# Residue replacements in a nanobody against a MIP18 family-like protein

## Target and site

The target is a MIP18 family-like domain-containing protein from Rubrobacter, and the sequence used may be one domain of it. Proteins of this family are linked to the assembly of iron-sulfur clusters. All structures and outcomes below are computed by a structure prediction model; none is measured in an assay.

Target sequence: MPGAEEVRDALREVLDPEYPISLVDLGLIRGVEVDGGVARIKLTYTCMGCPAMDMIQDDIRERLLRMEGIEEVDIEVVWDSWSRRDITPLGRKKLREVGVV

The site on the target combines two loop stretches with helical surface. V14, L15, D16, P17, E18 and P20 form a mostly nonpolar loop region with two acids in it, and V100 lies in another loop. The helices contribute E13, A52, M55, D58, D59, E62, R63, R66 and V98. A binder therefore meets greasy patches and charged side chains close together.

The binder is a nanobody, a single antibody domain that reaches its target mainly through three loops, CDR1, CDR2 and CDR3. Residues are numbered sequentially along the chain, not by an antibody scheme.

Starting binder sequence: QVQLQESGGGLVQAGGSLRLSCTVSGRTDSIKAVGWFRQAAGKGREFVAAMNMISGGTYHTDSVKGRFTISKDSAKNTMYLQMNSLKPEDTAVYYCAHIVILIAEIRESDADNWGQGTQVTVSS

In silico complex, binder last:
């Protein structure tokens, strides 16, 4: 049975549609819980009304439903303020390597 | 539904170059990524290179990094794989495929709508 850390590790493989780093490194994943085969994800986004949110949610579901023991993915969009300070140190390094920041 | 067709395969000497084409047709307005896989005799299909169609970013497996370049011509709905410094171990059937998820480590299970494949043979 995968736990919250295994689910979070899986999300490190899922990339943002516009920035070439993971959703975790971009700071969009605000919470991860696993309960009885249900992965519960708290997700924010970089801008209000971002048109990529459906794409991001679809990719999260696609990745997590491949995990044995995960039968359902529940995504709650949270209104935590996102800023560039939420990008992880690893995410900043990757963005500098490709010339984004 | 997206339809993909490869062309440009052939026989080339080691150290040579070849350019493969992948023509994309059908419903193309929501494509996340398109990529190349290859299948050597007796092996599964392995990832070679892909392009994120939203950002224009490119991805390459380590064994081809620096030798293969992926690009596109949006007017022709065509993606290209330029293969330089070819080696006998690059010999395979090359497939173009639609990548269904934006993921750092692309696997065969992340792709669908496979083309029919084009043979690349690199002789010593």
């Amino acid at each position: 049975m995968p736990g919250a850390e295994e689910v979070r590790d899986a999300l490190r493989e899922v990339l943002d549609p516009e920035y070439p780093i993971s959703l975790v490194d971009l700071g969009l994943i605000r919470g991860v819980e696993v309960d009885g085969g249900v992965a519960r994800i708290k997700l924010t986004y970089t801008c209000m009304g971002c048109p990529a949110m459906d794409m991001i949610q679809d990719d999260i579901r696609e990745r997590l439903l491949r995990m044995e023991g995960i039968e359902e993915v529940d995504i709650e969009v949270v209104w935590d303020s996102w800023s560039r300070r939420d990008i992880t140190p690893l995410g900043r390094k990757k963005l500098r390597e490709v010339g984004v920041v | 539904q997206v339809q993909l067709q490869e062309s440009g395969g052939g026989l080339v000497q080691a150290g040579g170059s070849l350019r493969l084409s992948c023509t994309v047709s059908g419903r193309t307005d929501s494509i996340k990524a398109v990529g190349w896989f290859r299948q050597a005799a007796g092996k599964g299909r392995e990832f070679v290179a892909a392009m994120n169609m939203i950002s224009g970013g490119t991805y390459h497996t380590d064994s081809v990094k620096g030798r293969f370049t992926i690009s596109k011509d949006s007017a022709k709905n065509t993606m290209y794989l330029q293969m330089n410094s070819l080696k006998p171990e690059d010999t395979a059937v090359y497939y173009c495929a639609h990548i269904v998820i934006l993921i750092a480590e692309i696997r065969e299970s992340d792709a669908d709508n496979w083309g029919q494949g084009t043979q690349v043979t690199v002789s010593s």

In the starting model, CDR3 of the binder does much of the work. L102 and A104 pair backbone to backbone with target L15 and E13, I101 rests against D59, E62 and R63, I103 lies against E13, and D110 forms a salt bridge with R66. In CDR1, K32 forms a salt bridge with D59 and also touches M55. In CDR2, the side chain of N52 hydrogen-bonds to the backbone of P17, I54 covers P17 and M55, and Y59 touches L15. E105, in CDR3, sits near E13, which carries the same charge. This starting design is the first reference.

## I54L

The first design replaces I54, in CDR2, with leucine, and it ranks lower than the reference. In the reference, I54 rests against P17 and M55 of the target. With L54 the model settles on no reliable binding arrangement, so there are no new contacts to compare. Leucine is as nonpolar as isoleucine and similar in size, so a difference in shape is the likeliest reason, though the contacts cannot confirm it. The reference keeps I54.

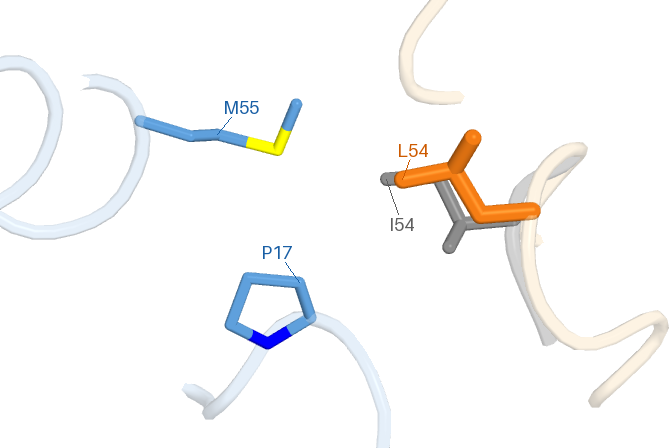
Close-up of I54L, the variant laid onto the earlier design's pose, near target P17 and M55; the old side chain is gray, the new one orange and the target's residues blue. Only one of the repeated predictions is pictured each time, with dashes for its possible hydrogen bonds; the text counts only contacts that most of the models share.

## I54G

At the same position, I54G removes the side chain altogether. The predicted effect is strongly negative. I54 fills space against P17 and M55, whereas G54 has nothing to offer either residue, and the model no longer places the binder reliably. The loss of nonpolar surface probably explains the result. I54 stays.

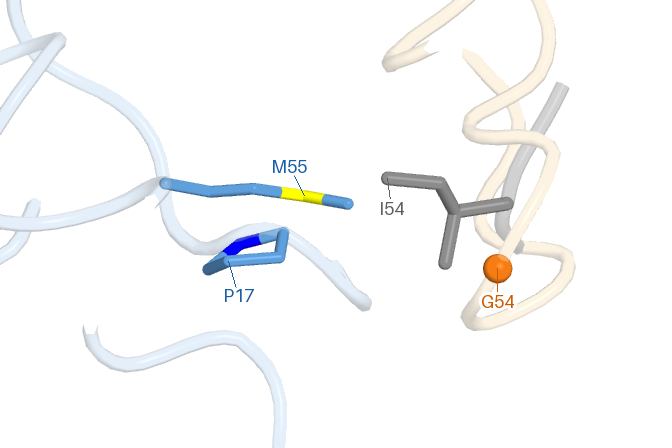
Close-up of I54G near target P17 and M55.

## L102R

L102 sits in CDR3, where its backbone hydrogen-bonds to the backbone of L15 and also to D59, while its side chain rests against P17. L102R puts a long, positively charged side chain here and is predicted to be highly deleterious. No dependable pose remains. D59 is an acid and might seem a natural partner for arginine, but any such attraction does not rescue the design. A likely reason is that a charged group is a poor substitute for a nonpolar one beside P17. The reference is unchanged.

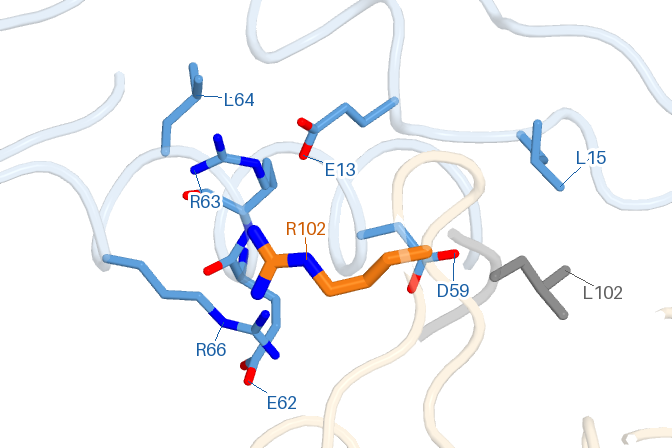
Close-up of L102R, the variant laid onto the earlier design's pose, with target residues including L15, D59, E62 and R66.

## L102Q

L102Q tests a side chain that is polar but uncharged. It scores below the reference, by a plain margin rather than a large one. The leucine's contact with P17 gives way to an arrangement the model cannot pin down. Polarity alone, without charge, therefore appears to be unwelcome at this position. L102 is retained.

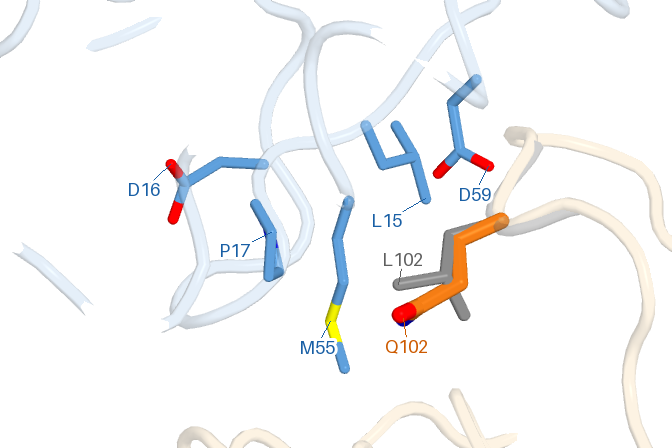
Close-up of L102Q near target L15, P17, M55 and D59.

## L102D

With L102D the side chain becomes short and negatively charged, and the design ranks far lower than the reference. Once more the model finds no trustworthy pose to set against the leucine's contacts with L15, P17 and D59. Aspartate gives up the nonpolar contact with P17 and also brings a negative charge towards D59, which probably makes matters worse. The reference still carries L102.

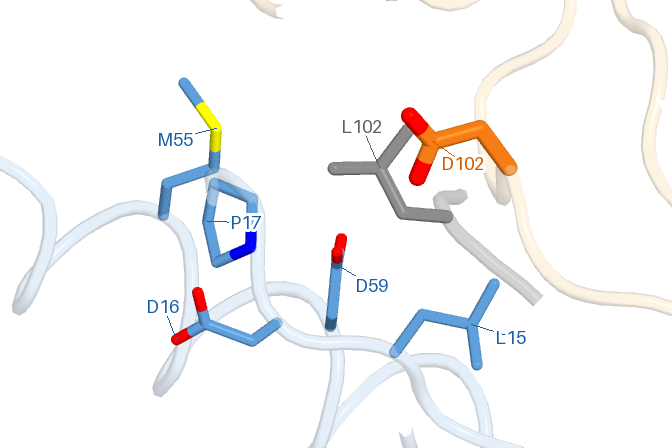
Close-up of L102D, the variant laid onto the earlier design's pose, near target L15, D16, P17 and D59.

## A104G

A104, also in CDR3, pairs backbone to backbone with E13 and sets its small side chain against E13 and L15. A104G removes only a methyl group, yet the predicted effect is strongly negative, and the binding arrangement becomes unreliable. Glycine lacks the side chain that touches E13 and L15, and it also makes the chain more flexible; either could contribute. A104 remains in the reference.

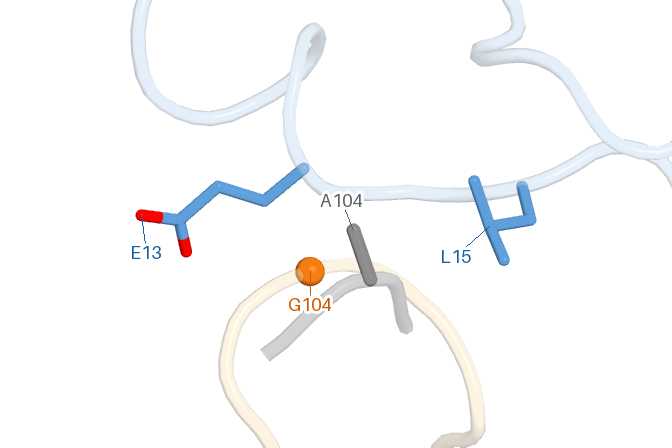
Close-up of A104G, the variant laid onto the earlier design's pose, near target E13 and L15.

## L102Y

L102Y returns to position 102 with a large aromatic side chain, and it is predicted to be neutral. Y102 keeps the backbone pairing with L15 and spreads over L15, D16, P17 and M55, but the backbone hydrogen bond to D59 is no longer seen. Elsewhere in the binder, N52 now touches P17 and M55, and I54 reaches A52. The wider contact may be offset by the lost hydrogen bond. With no clear gain, the reference keeps L102.

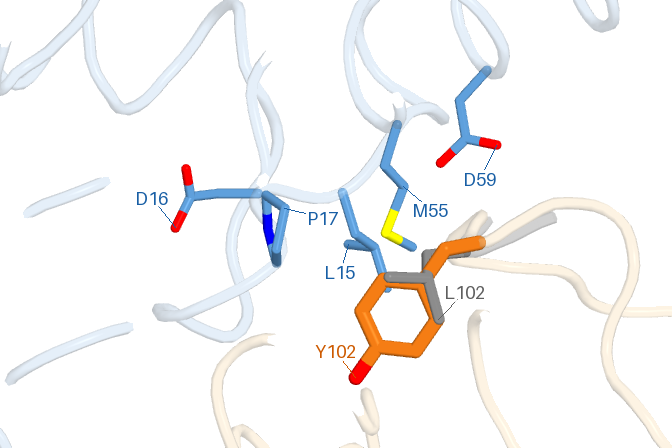
Close-up of L102Y near target L15, D16, P17, M55 and D59.

## N52F

N52 is a CDR2 residue whose side chain hydrogen-bonds to the backbone of P17. N52F exchanges this polar group for an aromatic ring, and the design scores above the reference. F52 lies against L15 instead, while Y59 of the binder gives up its own contact with L15. The trade suggests that a large nonpolar side chain suits the greasy surface of L15 better than the single hydrogen bond suited P17. F52 is carried forward into the new reference.

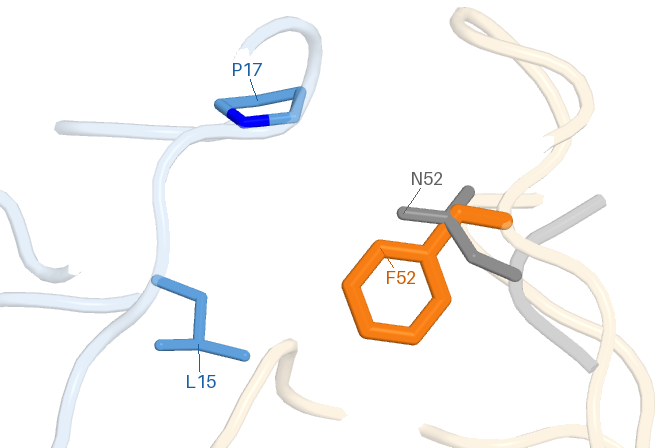
Close-up of N52F near target L15 and P17.

## F52G

F52G strips the new ring away and ranks far lower than the reference. F52 covers L15; G52 has no side chain to do so, and the model loses a dependable pose. This fits the idea that the design now leans on nonpolar contact at position 52. The reference keeps F52.

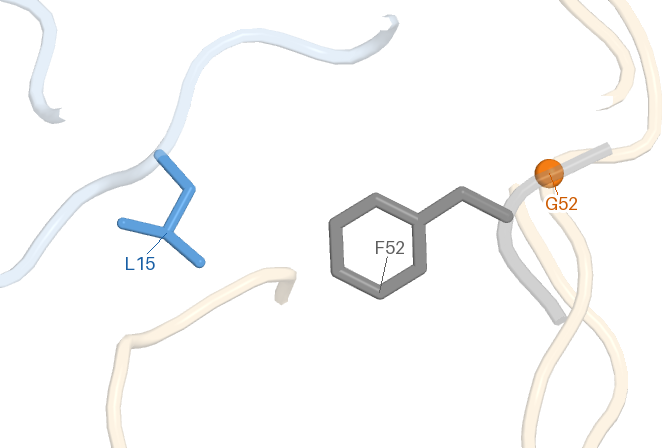
Close-up of F52G near target L15.

## F52L

F52L keeps a nonpolar side chain but makes it smaller and removes the ring. It, too, is predicted to be deleterious, though less severely than glycine. L52 makes only marginal contact with D16 and P17 and no longer covers L15, a contact that Y59 takes back. Leucine is probably too small to replace the ring here, so being nonpolar is not enough by itself. F52 stays in place.

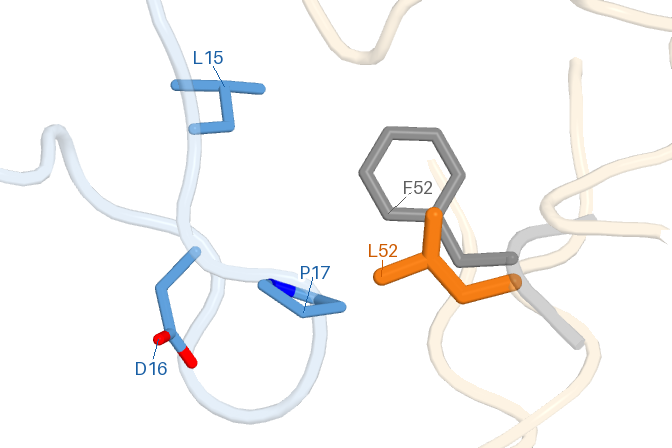
Close-up of F52L near target L15, D16 and P17.

## L102R again

L102R is now tried in the presence of F52. The predicted effect is again strongly negative, as it was with N52. L102 still supplies its backbone hydrogen bonds to L15 and D59 and its side-chain contact with P17, and R102 again leaves the model without a settled arrangement. The change in CDR2 does not make the charge at position 102 any more acceptable. The reference retains L102.

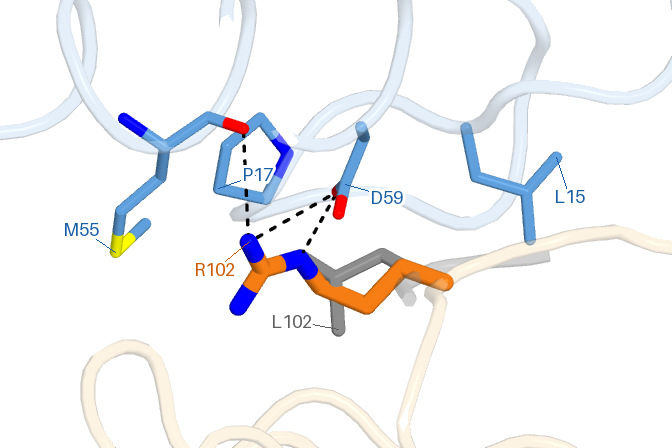
Close-up of L102R near target L15, P17, M55 and D59.

## D110L

Near the end of CDR3, D110 forms a salt bridge with R66 of the target. D110L replaces the acid with a nonpolar side chain of larger size, and the design falls far below the reference. No reliable pose is left. Leucine cannot pair with the positive charge of R66, and this loss is the simplest explanation. D110 is kept.

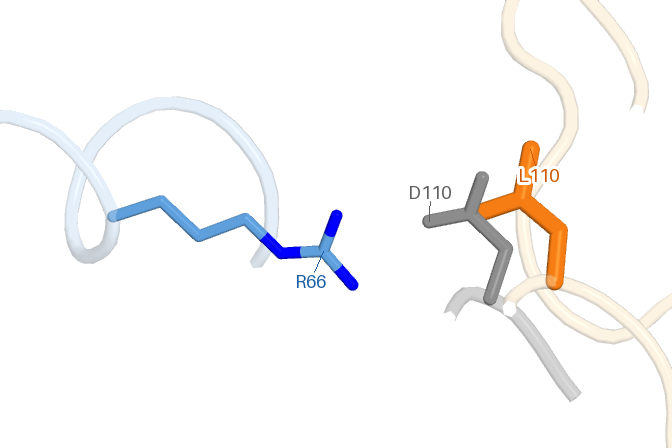
Close-up of D110L near target R66.

## I103G

I103, in CDR3, rests against E13. I103G removes its side chain and is predicted to be highly deleterious, with the binding arrangement no longer resolved. A single listed contact seems modest for so large an effect. Missing side-chain bulk is a plausible cause, and the flexibility of glycine may add to it. The reference goes on with I103.

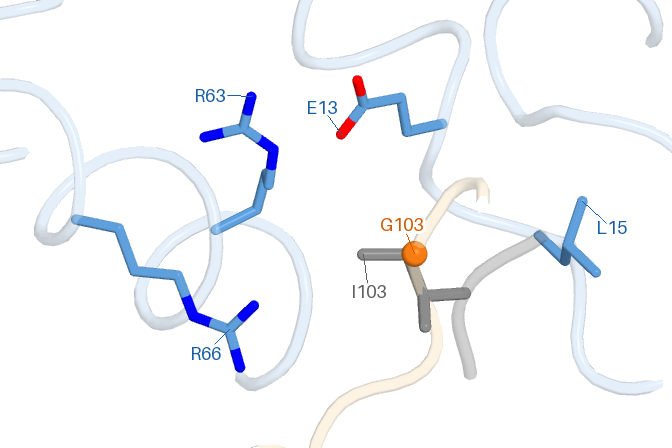
Close-up of I103G, the variant laid onto the earlier design's pose, near target E13, L15, R63 and R66.

## S55V

S55, in CDR2, touches E18 of the target. S55V introduces a bulkier, nonpolar side chain, and the design ranks lower than the reference. Yet V55 keeps the contact with E18 and adds one with P17, so the contacts do not explain the result. One possibility is that the extra bulk fits poorly in this part of the loop. S55 is retained.

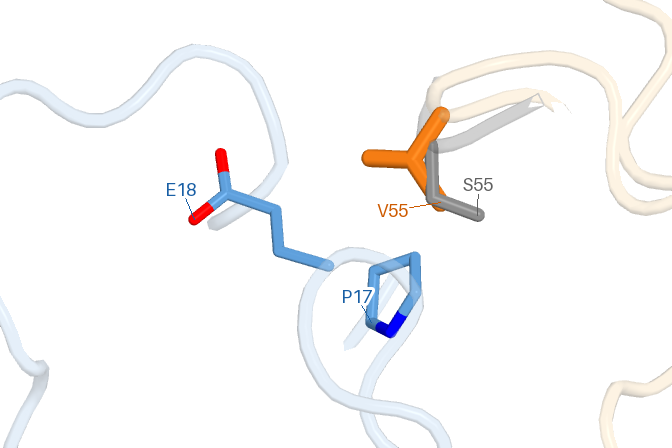
Close-up of S55V near target P17 and E18.

## I54L again

The first replacement returns, this time with F52 beside it in CDR2. Here I54L scores above the reference. I54 touches P17, A52 and M55 in this context; L54 keeps P17 and A52, gives up M55 and gains E18. The same replacement ranked lower when position 52 was asparagine, so its value appears to depend on its surroundings. The exchange of one contact for another does not show why. L54 joins the reference.

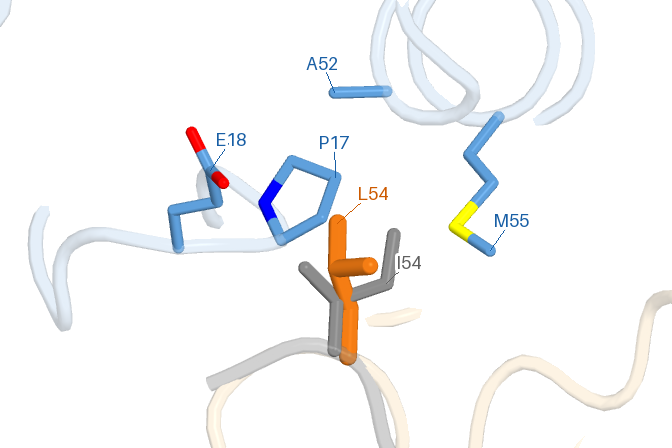
Close-up of I54L near target P17, E18, A52 and M55.

## S55N

S55N keeps position 55 polar but enlarges the side chain. The result is a lower rank than the reference, even though N55 still touches E18 and its side chain gains a hydrogen bond to the backbone of E18. As with valine, the visible contacts do not account for the loss. Asparagine and valine differ in polarity but are both larger than serine, so size may be the shared problem. The reference keeps S55.

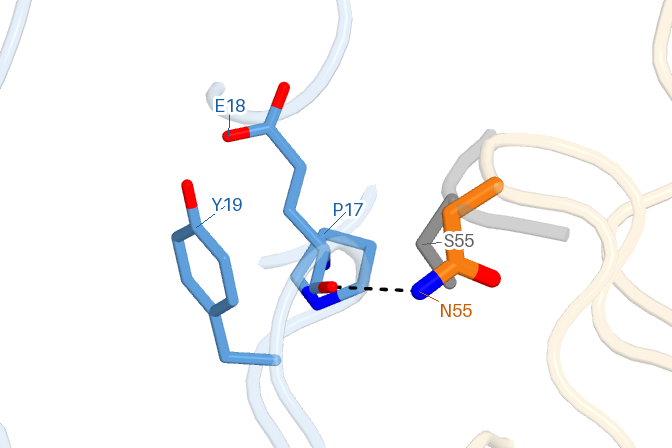
Close-up of S55N near target P17, E18 and Y19.

## I103V

I103V trims the side chain by one methylene group and is predicted to be neutral. V103 still rests against E13, as I103 does, and the neighboring A104 gains contact with L15. Valine seems to preserve enough nonpolar bulk for this position, in contrast to glycine. Without a clear advantage, the replacement is not adopted, and I103 stays.

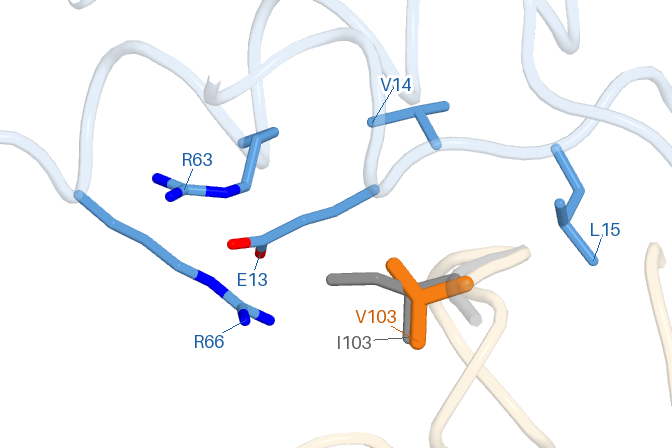
Close-up of I103V near target E13, V14, L15, R63 and R66.

## G57F

G57, in CDR2, makes no steady contact with the target. G57F places an aromatic ring there, and the predicted effect is positive. F57 lies against P20, V98 and V100, while Y59 loses its contact with P20. The ring probably helps by covering nonpolar target surface that the glycine leaves open. F57 enters the reference.

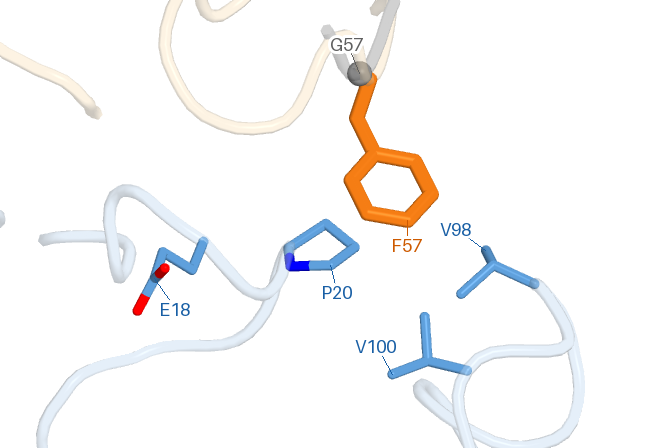
Close-up of G57F near target E18, P20, V98 and V100.

## The final design

The best design carries three replacements, N52F, I54L and G57F, all in CDR2. It is predicted to rank far above the starting design, and the model is confident about how it sits on the target.

Final binder sequence: QVQLQESGGGLVQAGGSLRLSCTVSGRTDSIKAVGWFRQAAGKGREFVAAMFMLSGFTYHTDSVKGRFTISKDSAKNTMYLQMNSLKPEDTAVYYCAHIVILIAEIRESDADNWGQGTQVTVSS

In this model F52 covers L15, L54 rests against P17, E18 and A52, and F57 reaches P20, V98 and V100. The side chain of S55 hydrogen-bonds to the backbone of P17. CDR3 keeps its backbone pairing with E13 and L15 and its salt bridge with R66, and K32 still pairs with D59. One blemish is R107, which sits close to R66 and shares its charge; no replacement tests it.

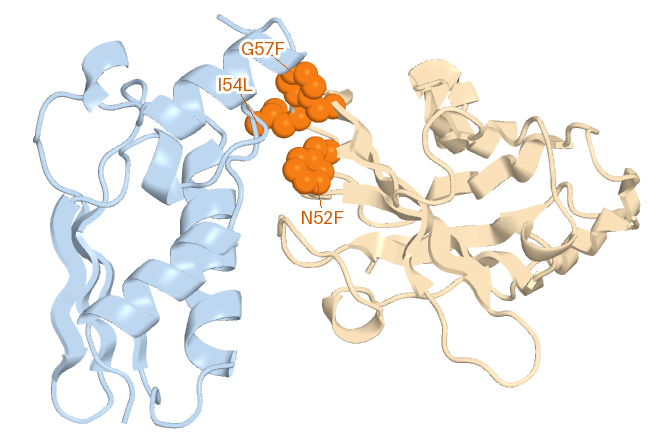
The whole final complex, with the target in pale blue, the binder in pale orange and the side chains that differ from the start as orange spheres.

## What this target wants from a binder

The predictions favor a CDR2 that covers the nonpolar parts of the loop region and its surroundings. Position 52 wants a large aromatic side chain over L15: phenylalanine ranks above asparagine, leucine and glycine. Position 57 gains from phenylalanine against P20, V98 and V100, although no other side chain is tried there in place of glycine. Position 54 needs nonpolar bulk near P17, but the choice between isoleucine and leucine depends on context: leucine ranks lower beside N52 and higher beside F52. Position 55 favors small, polar serine, and both larger replacements rank lower for reasons the contacts leave open.

In CDR3, position 102 favors a nonpolar or aromatic side chain beside P17. Leucine and tyrosine rank about equally, while glutamine, aspartate and arginine all rank lower, so polar and charged groups are best avoided there, even with D59 nearby. Position 103 accepts isoleucine or valine but not glycine, and position 104 favors alanine over glycine. Position 110 favors an acid facing R66, judging by the one replacement tried.

K32 and I101 also make contacts throughout, but they are never varied, so their importance is only inferred. The broader lesson is to match greasy side chains to L15, P17, P20, V98 and V100, to keep the opposite charge facing R66, and to avoid glycine where a side chain already fills the interface. A replacement that fails in one setting may also deserve a second look after a neighbor changes.